Reading a nanobody interface on a TetR-family regulator, one swap at a time

The target is the TetR/AcrR family transcriptional regulator C-terminal domain-containing protein, a member of a large family of bacterial regulators. The binder is a nanobody, a single antibody domain that usually meets its target through three loops: CDR1, CDR2 and CDR3.

The target sequence is: MEQKTDLRILRTYRSLNEAFTGLMEEKRFEDITVGELCERAMIRRTTFYKHFADKYEYFTFYIKEMRESFESSLAPDIAAYHADSYFISMGRELYNFISEHKKFVENMMESNMLSSLLDLLYDLIKRDLTELILDEYRRRGEKPKRADCEMTAAFYSGGLIYTMRWWQESGIDVTEEDFCAALNRLLGPALNGGIPGR
The starting nanobody is: EVQLVESGGGLVQPGGSLRLSCAASGRRVYIPLSGWFRQAPGKGRELVASIFSYRGITYYPDSVEGRFTISRDNAKRMVYLQMNSLRAEDTAVYYCAAASLKGSGDYYEYWGQGTQVTVSS

Here is the predicted structure of the unmutated complex.
Amino acid sequence: MEQKTDLRILRTYRSLNEAFTGLMEEKRFEDITVGELCERAMIRRTTFYKHFADKYEYFTFYIKEMRESFESSLAPDIAAYHADSYFISMGRELYNFISEHKKFVENMMESNMLSSLLDLLYDLIKRDLTELILDEYRRRGEKPKRADCEMTAAFYSGGLIYTMRWWQESGIDVTEEDFCAALNRLLGPALNGGIPGR
Amino acid sequence: EVQLVESGGGLVQPGGSLRLSCAASGRRVYIPLSGWFRQAPGKGRELVASIFSYRGITYYPDSVEGRFTISRDNAKRMVYLQMNSLRAEDTAVYYCAAASLKGSGDYYEYWGQGTQVTVSS
């Protein structure tokens, strides 16, 4: 196949993502420079600036890419999920990421973008949980108030994110199986539309 | 697995217009790059349009620039190809394709089965 401009750009994104992942294993986000990132990725700064205004715009892109990668590792599309299985699956994926990328997570926990990362993850999980809870009620012919579903989703999304942060900071050694079992014990009827566990 | 299904092909007169659609279904996988390819009888497959999800950046070869427009609707999981000022040499099977960041990065990973476009008087 002939070389294409679009595939060249996609390779640039991939090279930057690999370089950034490596640098985050070495140091905090604020200590990474665009020049350092470009050098590691073997691209020119001018190429970087064609796509991103600064490293913060790149970080937002990177986190959205990482989020989509996590979703591709989950069970089938979101329409096949219920809110309770989604919650456990997301907890499992986060557990595995933290366990497999300890240095990255340590440096991210000490970075000035931590709050922005946690807010982004919270918003994404809350949005998905809200729609799943709404869908459960609608499949039963019920008309739930959206605000009630959003409140439940906010509670569980915030709880998951803050539990993961606590677990990372605590250093408690627990297996994936035991961690997911603990999350499962926290499930309540509101998360699955008032139906006891599926 | 992502499944891509094209529609909108058909017979059209020279100078006419046609709009192709590509519906994605199945597993939700992030697709940073989508494209339309075409293959005329006895010829190799060629790119006619591509679009990045990030900032909607598009690319076209000279043979179709100004006549074809690619667009996408993320909420509907759709990619479109608007073809205007069609010519006989645009006759081909048109394929929707997608590339992710997880592959080798040297090719489009997902392909539809194609839809026929025929331009004749």
């Amino acid at each position: 196949m002939e070389q294409k401009t679009d595939l060249r750009i996609l390779r640039t994104y991939r090279s930057l993502n690999e370089a950034f992942t490596g640098l985050m294993e070495e140091k905090r986000f604020e200590d990474i420079t665009v020049g350092e990132l470009c050098e590691r990725a073997m691209i020119r700064r001018t190429t970087f600036y064609k796509h991103f205004a600064d490293k913060y715009e790149y970080f937002t892109f990177y986190i959205k890419e990482m989020r989509e990668s996590f979703e591709s590792s989950l069970a089938p599309d979101i329409a096949a999920y219920h809110a309770d299985s989604y919650f456990i699956s997301m907890g499992r994926e986060l557990y595995n990421f933290i366990s497999e990328h300890k240095k990255f997570v340590e440096n991210m926990m000490e970075s000035n973008m931590l709050s922005s990362l946690l807010d982004l993850l919270y918003d994404l999980i809350k949005r998905d949980l809200t729609e799943l809870i709404l869908d459960e009620y609608r499949r039963r012919g019920e008309k739930p108030k959206r605000a009630d579903c959003e409140m439940t989703a906010a509670f569980y999304s915030g709880g998951l994110i803050y539990t993961m942060r606590w677990w990372q900071e605590s250093g408690i050694d627990v297996t994936e199986e035991d961690f997911c079992a603990a999350l499962n014990r926290l499930l309540g009827p509101a998360l699955n539309g008032g139906i006891p566990g599926r | 697995e992502v499944q891509l299904v094209e529609s909108g092909g058909g017979l059209v007169q020279p100078g006419g217009s046609l709009r192709l659609s590509c519906a994605a279904s199945g597993r939700r996988v992030y697709i940073p790059l989508s494209g339309w390819f075409r293959q005329a009888p006895g010829k190799g497959r060629e790119l006619v349009a591509s679009i990045f999800s990030y900032r909607g950046i598009t690319y076209y070869p000279d043979s179709v620039e100004g006549r074809f427009t690619i667009s996408r609707d993320n909420a509907k999981r759709m990619v479109y190809l608007q073809m205007n000022s069609l010519r006989a040499e645009d006759t081909a099977v048109y394929y929707c394709a997608a590339a992710s960041l997880k592959g080798s990065g040297d090719y489009y990973e997902y392909w539809g089965q194609g839809t026929q476009v025929t331009v004749s008087s």

Both chains are numbered sequentially from their first residue, so the nanobody numbers do not follow an antibody scheme. The structures and the outcomes alike come from computation, not from binding experiments, so every verdict below is a prediction.

The site is mostly helical. One part runs from the target's Thr5 to Glu18 and offers greasy side chains (Leu7, Ile9, Leu10, Tyr13) beside charged ones (Asp6, Arg11, Arg14). The other runs from His51 to Ser72 and offers Phe52 and Phe61 beside the acids Glu57, Glu65 and Glu68. In the starting model, CDR1 and CDR2 lie over both parts, while CDR3 reaches Arg14 largely through its own backbone. Each design below is compared with the reference, meaning the best design so far, which at first is the starting nanobody.

The first design carries Leu33Thr, in CDR1. In the reference, Leu33 packs against the target's Asp6. The Leu33Thr variant is predicted to bind much less strongly, and the reference stays. The model offers no pose it can trust, so there are no new contacts to read. Threonine is smaller and more polar than leucine, and likely fills a greasy spot less well.

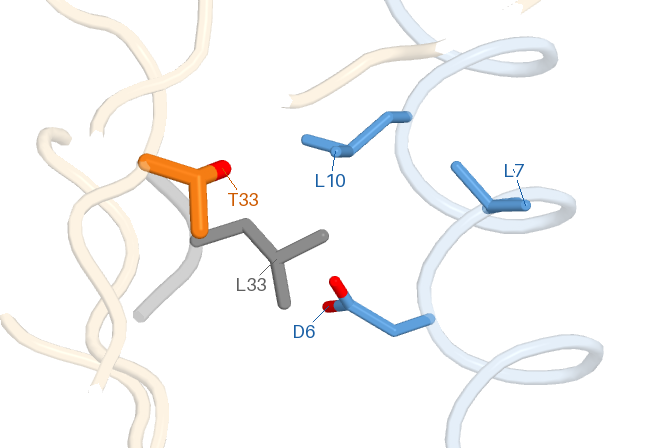
Leu33Thr in close-up, with the old side chain in gray, the new one in orange and the target's Asp6, Leu7 and Leu10 in blue. These views use one predicted model apiece and draw its polar contacts as dashes; only those that persist from model to model count as bonds in the text.

The next design carries Tyr30Phe, also in CDR1. Tyr30 hydrogen-bonds to the target's Glu65 and packs on Glu65 and Glu68. With Tyr30Phe, the predicted affinity stays about where it was, and the reference is kept. Phe30 still packs on Glu68, but the hydrogen bond to Glu65 is gone, as is one from the backbone of the binder's Ser104 to Arg14. The swap removes only a hydroxyl, so the ring may supply most of what Tyr30 contributes.

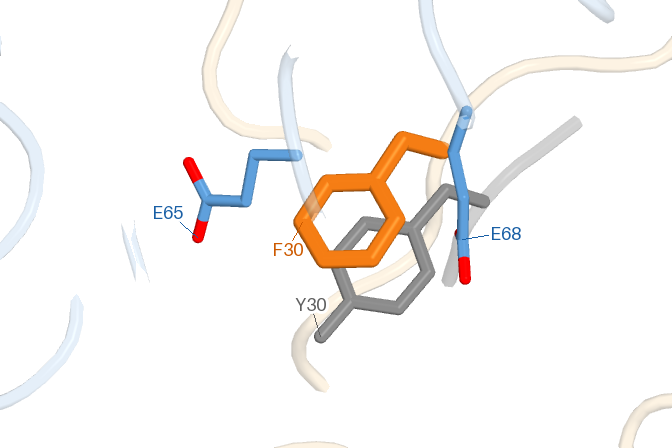
Tyr30Phe beside the target's Glu65 and Glu68.

Ser100Gly moves to CDR3. The backbone of Ser100 hydrogen-bonds to the target's Arg14. In terms of predicted binding to the target, Ser100Gly presumably makes the binder inferior to the reference, which therefore stands. No reliable pose emerges. Glycine has a backbone too, so the bond itself is not ruled out; a plausible reason is that glycine's extra flexibility leaves the loop less well held.

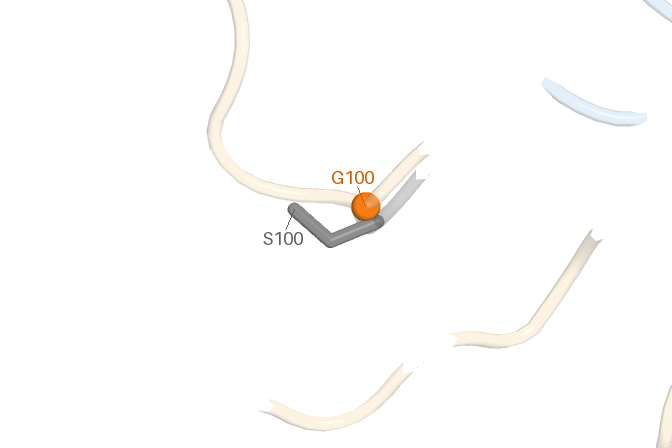
Ser100Gly in close-up, with no target residue near enough to be drawn.

The following design combines two swaps, Tyr30Phe in CDR1 and Phe52Leu in CDR2. Tyr30 makes the contacts with Glu65 and Glu68 already described; Phe52 packs on the target's Asp6, Ile9, Leu10 and Tyr13. After the double swap, the binder is expected to hold on to the target more loosely than the reference does, and it is set aside. Neither position has a dependable placement in the new model. Tyr30Phe alone changes little against this same reference, so suspicion falls on Phe52Leu: leucine lacks the flat aromatic ring that covers four target residues.

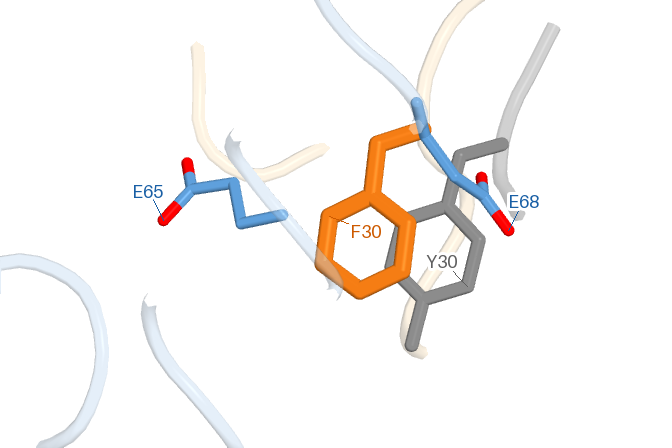
Tyr30Phe, from the design that also carries Phe52Leu, beside the target's Glu65 and Glu68.

Leu101Gln is a CDR3 swap. Leu101 packs on the target's Leu10 and Glu65, and its backbone hydrogen-bonds to Arg14. The Leu101Gln variant is expected to bind far less strongly, so the reference is unchanged. Again the pose is too uncertain to interpret. Glutamine is similar in length but polar, and burying it against Leu10 likely costs more than it returns.

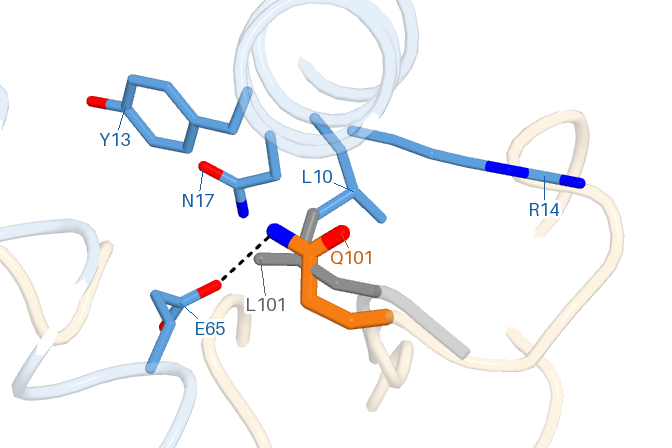
Leu101Gln among the target's Leu10, Tyr13, Arg14, Asn17 and Glu65.

Another double design pairs Val29Glu in CDR1 with Arg55Gly in CDR2. Val29 has only a marginal contact with the target's Ser72, while the side chain of Arg55 hydrogen-bonds to the backbone of His51. With Val29Glu and Arg55Gly together, the affinity is predicted to stay about the same, and the reference remains. Neither new residue keeps a steady contact, and two other contacts vanish: Tyr59 packing on Ile9, and the Ser104 backbone bond to Arg14. The contacts do not explain why these losses cost so little, and the two swaps cannot be judged separately.

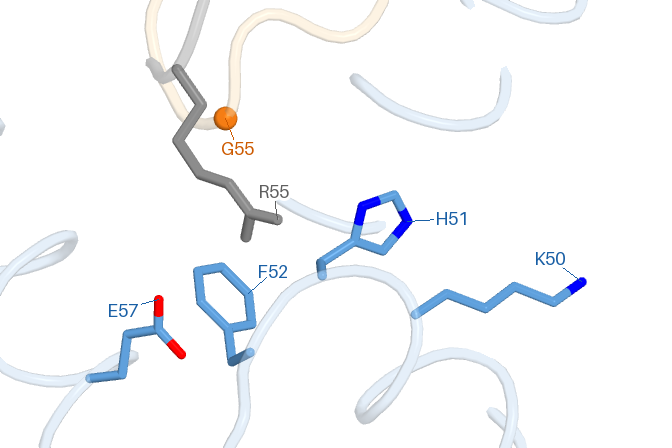
Arg55Gly, from the design that also carries Val29Glu, near the target's Lys50, His51, Phe52 and Glu57.

Tyr30His returns to CDR1, where Tyr30 bonds to Glu65 and rests on Glu65 and Glu68. In terms of predicted binding to the target, Tyr30His presumably makes the binder superior to the reference, so it is carried forward as the new one. His30 hydrogen-bonds to both Glu65 and Glu68, packs on both, and adds a backbone hydrogen bond to Ser72. In CDR3, a backbone bond to Arg14 passes from Ser104 to Gly105. Histidine is polar and can carry a positive charge, which likely suits a pair of acids.

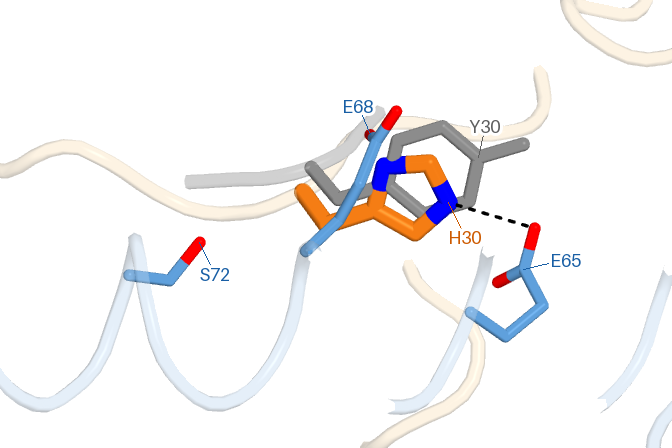
Tyr30His beside the target's Glu65, Glu68 and Ser72.

Gly103Gln, in CDR3, is tried on this new reference. Gly103 touches the target through a backbone hydrogen bond to Arg14. After Gly103Gln, the binder is predicted to hold on to the target about as tightly as the reference does, and the swap is not kept. Gln103 makes the same backbone bond, while the one from Gly105 to Arg14 disappears. Because the backbone makes this contact, a change of side chain may matter little.

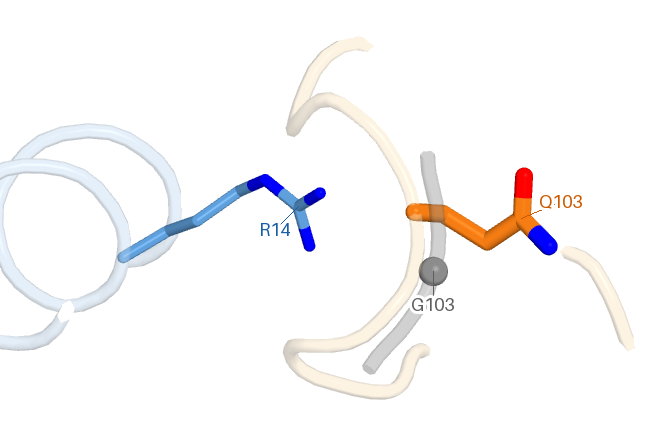
Gly103Gln beside the target's Arg14.

Pro32Phe is in CDR1, where Pro32 packs on the target's Leu10 alone. The Pro32Phe variant is predicted to bind more strongly, and it becomes the reference. Phe32 packs on Leu10, Tyr13 and Phe61. Nearby, Tyr54 gains packing on Tyr13, Ala99 gains packing on Leu10, and Ser104 regains its backbone bond to Arg14. There are losses too: His30 no longer packs on Glu65 or bonds to Glu68, and Phe52 no longer packs on Leu10. A large aromatic ring likely covers this greasy patch better than a small proline.

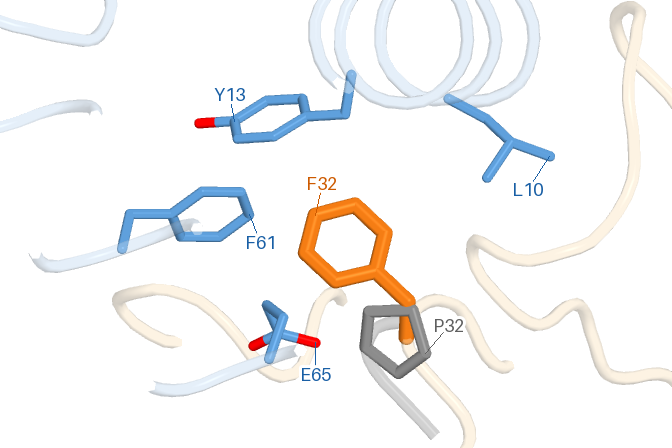
Pro32Phe among the target's Leu10, Tyr13, Phe61 and Glu65.

Tyr107Trp is in CDR3. Tyr107 hydrogen-bonds to the target's Arg14 through its backbone. With Tyr107Trp, the predicted affinity falls sharply, and the reference stays. The variant has no trustworthy pose. The listed contact does not explain the result, since tryptophan has the same backbone; perhaps its bulkier side chain does not fit within the loop.

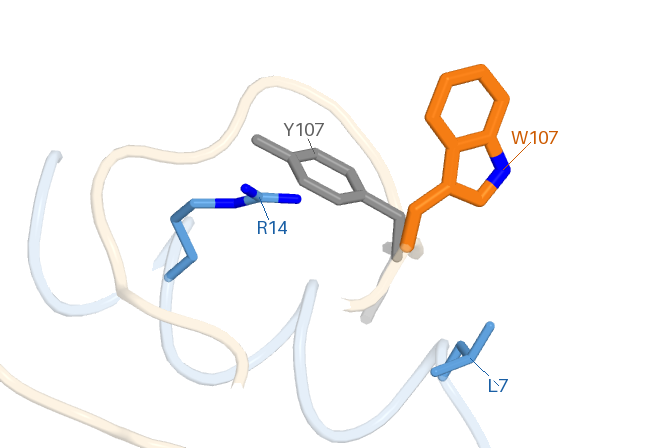
Tyr107Trp near the target's Leu7 and Arg14.

Tyr59Asp is in CDR2, where Tyr59 packs on the target's Thr5 and Ile9. In terms of predicted binding to the target, Tyr59Asp presumably leaves the binder on par with the reference, which is retained. Asp59 has only faint contact with Glu2 and Thr5, and Ser50 loses its hydrogen bond to Asp6. The contacts alone would suggest a cost, so this position may carry little of the predicted binding.

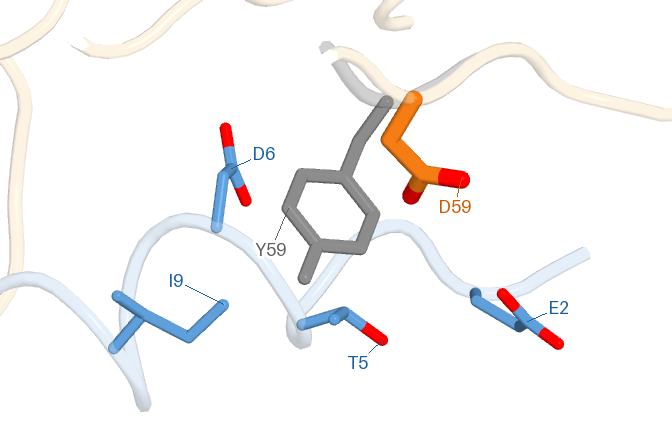
Tyr59Asp near the target's Glu2, Thr5, Asp6 and Ile9.

Asp106Ile is in CDR3. Asp106 lies against the target's Leu7 and Arg11. After Asp106Ile, the binder is expected to hold on to the target much more loosely than the reference does, and the swap is dropped. No new contacts can be read with confidence. Isoleucine could still pack on Leu7, but it has no negative charge to set beside Arg11, which is the likely loss.

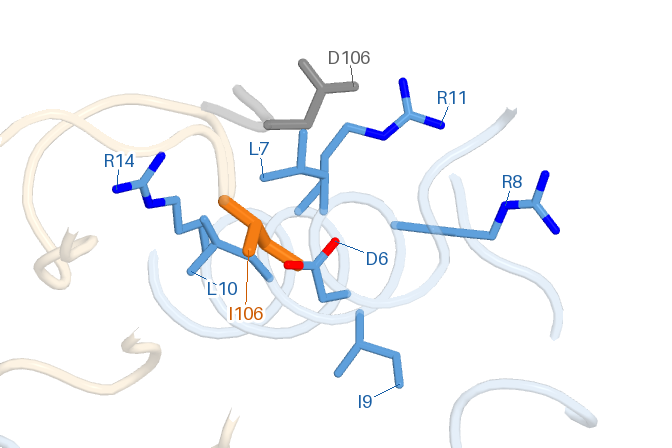
Asp106Ile, laid onto the earlier design's pose, among the target's Asp6, Leu7, Arg8, Ile9, Leu10, Arg11 and Arg14.

Arg27Gly is at the start of CDR1, where Arg27 has no steady contact with the target. The Arg27Gly variant is predicted to bind about as strongly, and the reference stays. Gly27 comes only marginally near Ser72 and Pro76. Elsewhere, Arg28 shifts its packing from Pro76 to Ser73, Arg55 bonds to the backbone of His51, and Tyr59 packs on Met1. A side chain that touches little probably has little to lose.

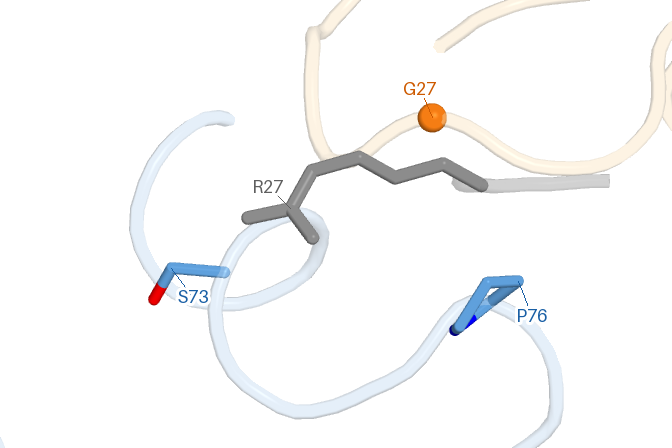
Arg27Gly near the target's Ser73 and Pro76.

His30Glu revisits CDR1. In the current reference, His30 hydrogen-bonds to Glu65 and packs on Glu68. With His30Glu, the affinity is predicted to drop by a large margin, and the reference holds. The pose is not reliable. Glutamate puts a negative charge next to two others, and repulsion is the likely reason.

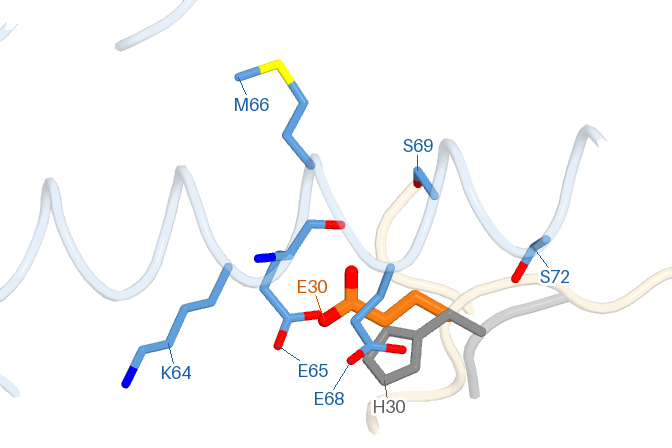
His30Glu, laid onto the earlier design's pose, among the target's Lys64, Glu65, Met66, Glu68, Ser69 and Ser72.

Leu101His returns to CDR3. Leu101 now packs on the target's Tyr13, Phe61 and Glu65. In terms of predicted binding to the target, Leu101His presumably makes the binder far inferior to the reference, which is kept. The model does not settle on a pose. As with glutamine here, a polar side chain replaces a greasy one, and that probably suits the surroundings poorly.

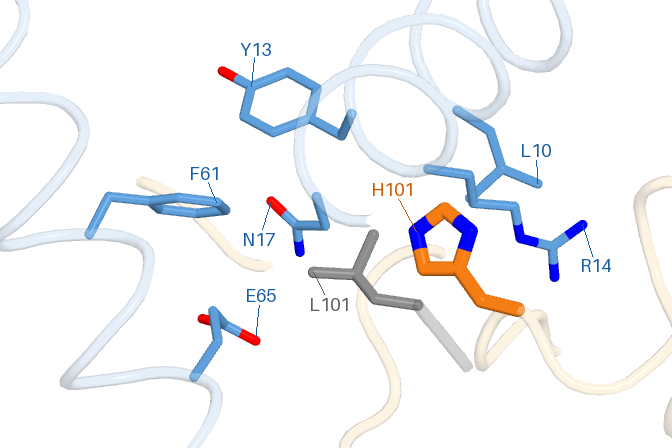
Leu101His, laid onto the earlier design's pose, among the target's Leu10, Tyr13, Arg14, Asn17, Phe61 and Glu65.

The next design pairs Tyr59Ile in CDR2 with Gly103Gln in CDR3. Tyr59 packs on Thr5 and Ile9; Gly103 makes its backbone bond to Arg14. After the two swaps, the binder is predicted to hold on to the target more tightly than the reference does, and both are carried forward. Ile59 packs on Thr5 and Asp6. Gln103 keeps the backbone bond and also packs on Arg14. Arg55 gains its bond to the backbone of His51, while Ser50 loses its bond to Asp6 and Ser104 its bond to Arg14. Gly103Gln alone made little difference on an earlier reference, but Tyr59Ile is never tested alone, so the credit stays shared.

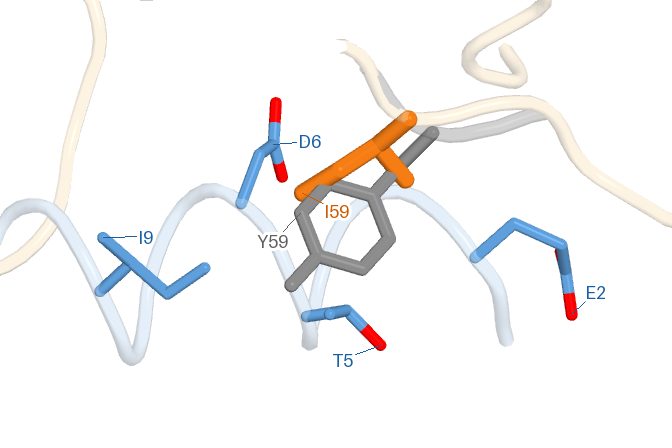
Tyr59Ile, from the design that also carries Gly103Gln, near the target's Glu2, Thr5, Asp6 and Ile9.

Another pair is Leu33Tyr in CDR1 with Arg55Ile in CDR2. Leu33 packs on the target's Asp6 and Leu10. Arg55 bonds to the backbone of His51 and forms a salt bridge with Glu57. The double variant is expected to bind far less strongly, and the reference stays. Neither new side chain is placed with confidence. Isoleucine cannot form the salt bridge, and tyrosine is bulkier than leucine; either could be to blame, and the design does not separate them.

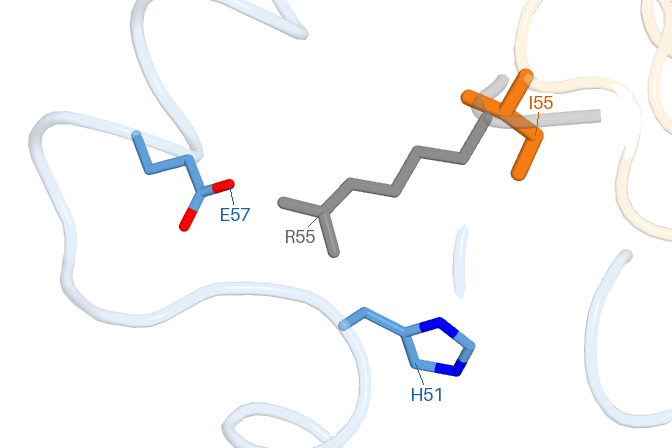
Arg55Ile, from the design that also carries Leu33Tyr, laid onto the earlier design's pose beside the target's His51 and Glu57.

Phe52Tyr is in CDR2, where Phe52 packs on the target's Asp6 and Ile9. With Phe52Tyr, the predicted affinity falls a long way, and the reference is unchanged. No clear pose results. Tyrosine keeps the ring and adds only a hydroxyl, so the likely problem is a polar group where there is no good room or partner for it.

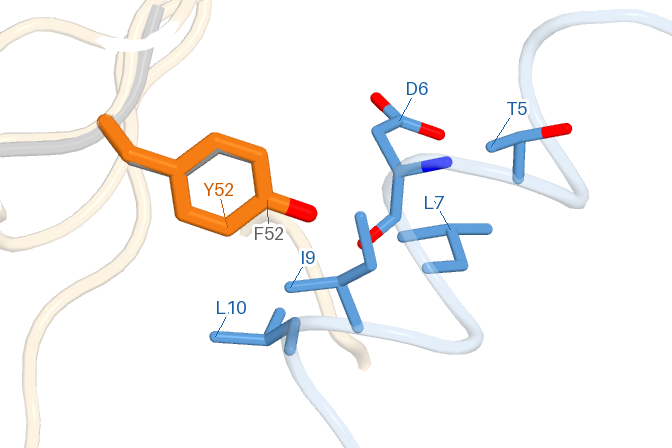
Phe52Tyr, laid onto the earlier design's pose, among the target's Thr5, Asp6, Leu7, Ile9 and Leu10.

That is the last design. The best overall is the one with Tyr30His, Pro32Phe, Tyr59Ile and Gly103Gln, predicted to bind far more strongly than the starting nanobody, though its modelled interface is only moderately certain.

The final nanobody is: EVQLVESGGGLVQPGGSLRLSCAASGRRVHIFLSGWFRQAPGKGRELVASIFSYRGITIYPDSVEGRFTISRDNAKRMVYLQMNSLRAEDTAVYYCAAASLKQSGDYYEYWGQGTQVTVSS

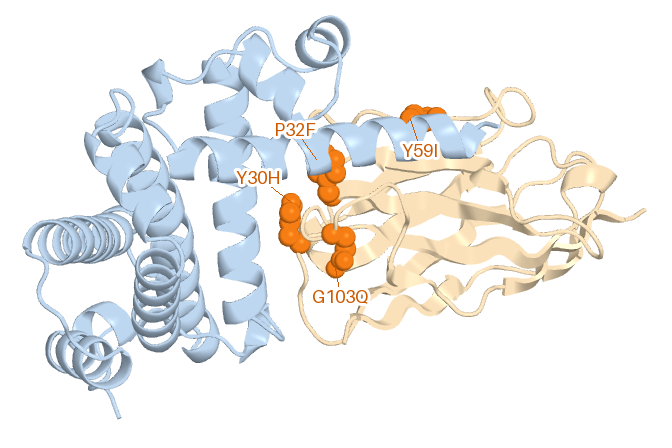
The whole final complex, with the target in pale blue, the binder in pale orange and the side chains that differ from the start as orange spheres.

What does this target want from a binder? The predictions favor a greasy core facing the target's Leu10, Tyr13 and Phe61. Position 101 should stay leucine, since both polar replacements fare badly, and position 32 favors a large aromatic ring over proline. Position 33 favors leucine over threonine; tyrosine there was tested only alongside another swap. Position 52 favors phenylalanine: an added hydroxyl is predicted to be costly, and leucine looks worse, though it was tried only in a pair.

Around this core, charge matters. Facing Glu65 and Glu68, position 30 favors histidine, tolerates tyrosine or phenylalanine, and should not be acidic. Position 106 favors aspartate, near Arg11. Arginine at position 55 has sensible partners in His51 and Glu57, but its worth is unsettled, because it was changed only in pairs, with differing results.

In CDR3, several backbone bonds gather on Arg14, so the loop's shape probably matters as much as its side chains. The predictions favor keeping Ser100 and Tyr107, while position 103 accepts glutamine. Position 59 is tolerant, with isoleucine promising but unproven on its own, and position 27 appears free to change. The things to avoid are polar swaps in the greasy core, a negative charge at position 30 beside the target's acids, and careless changes to the CDR3 loop.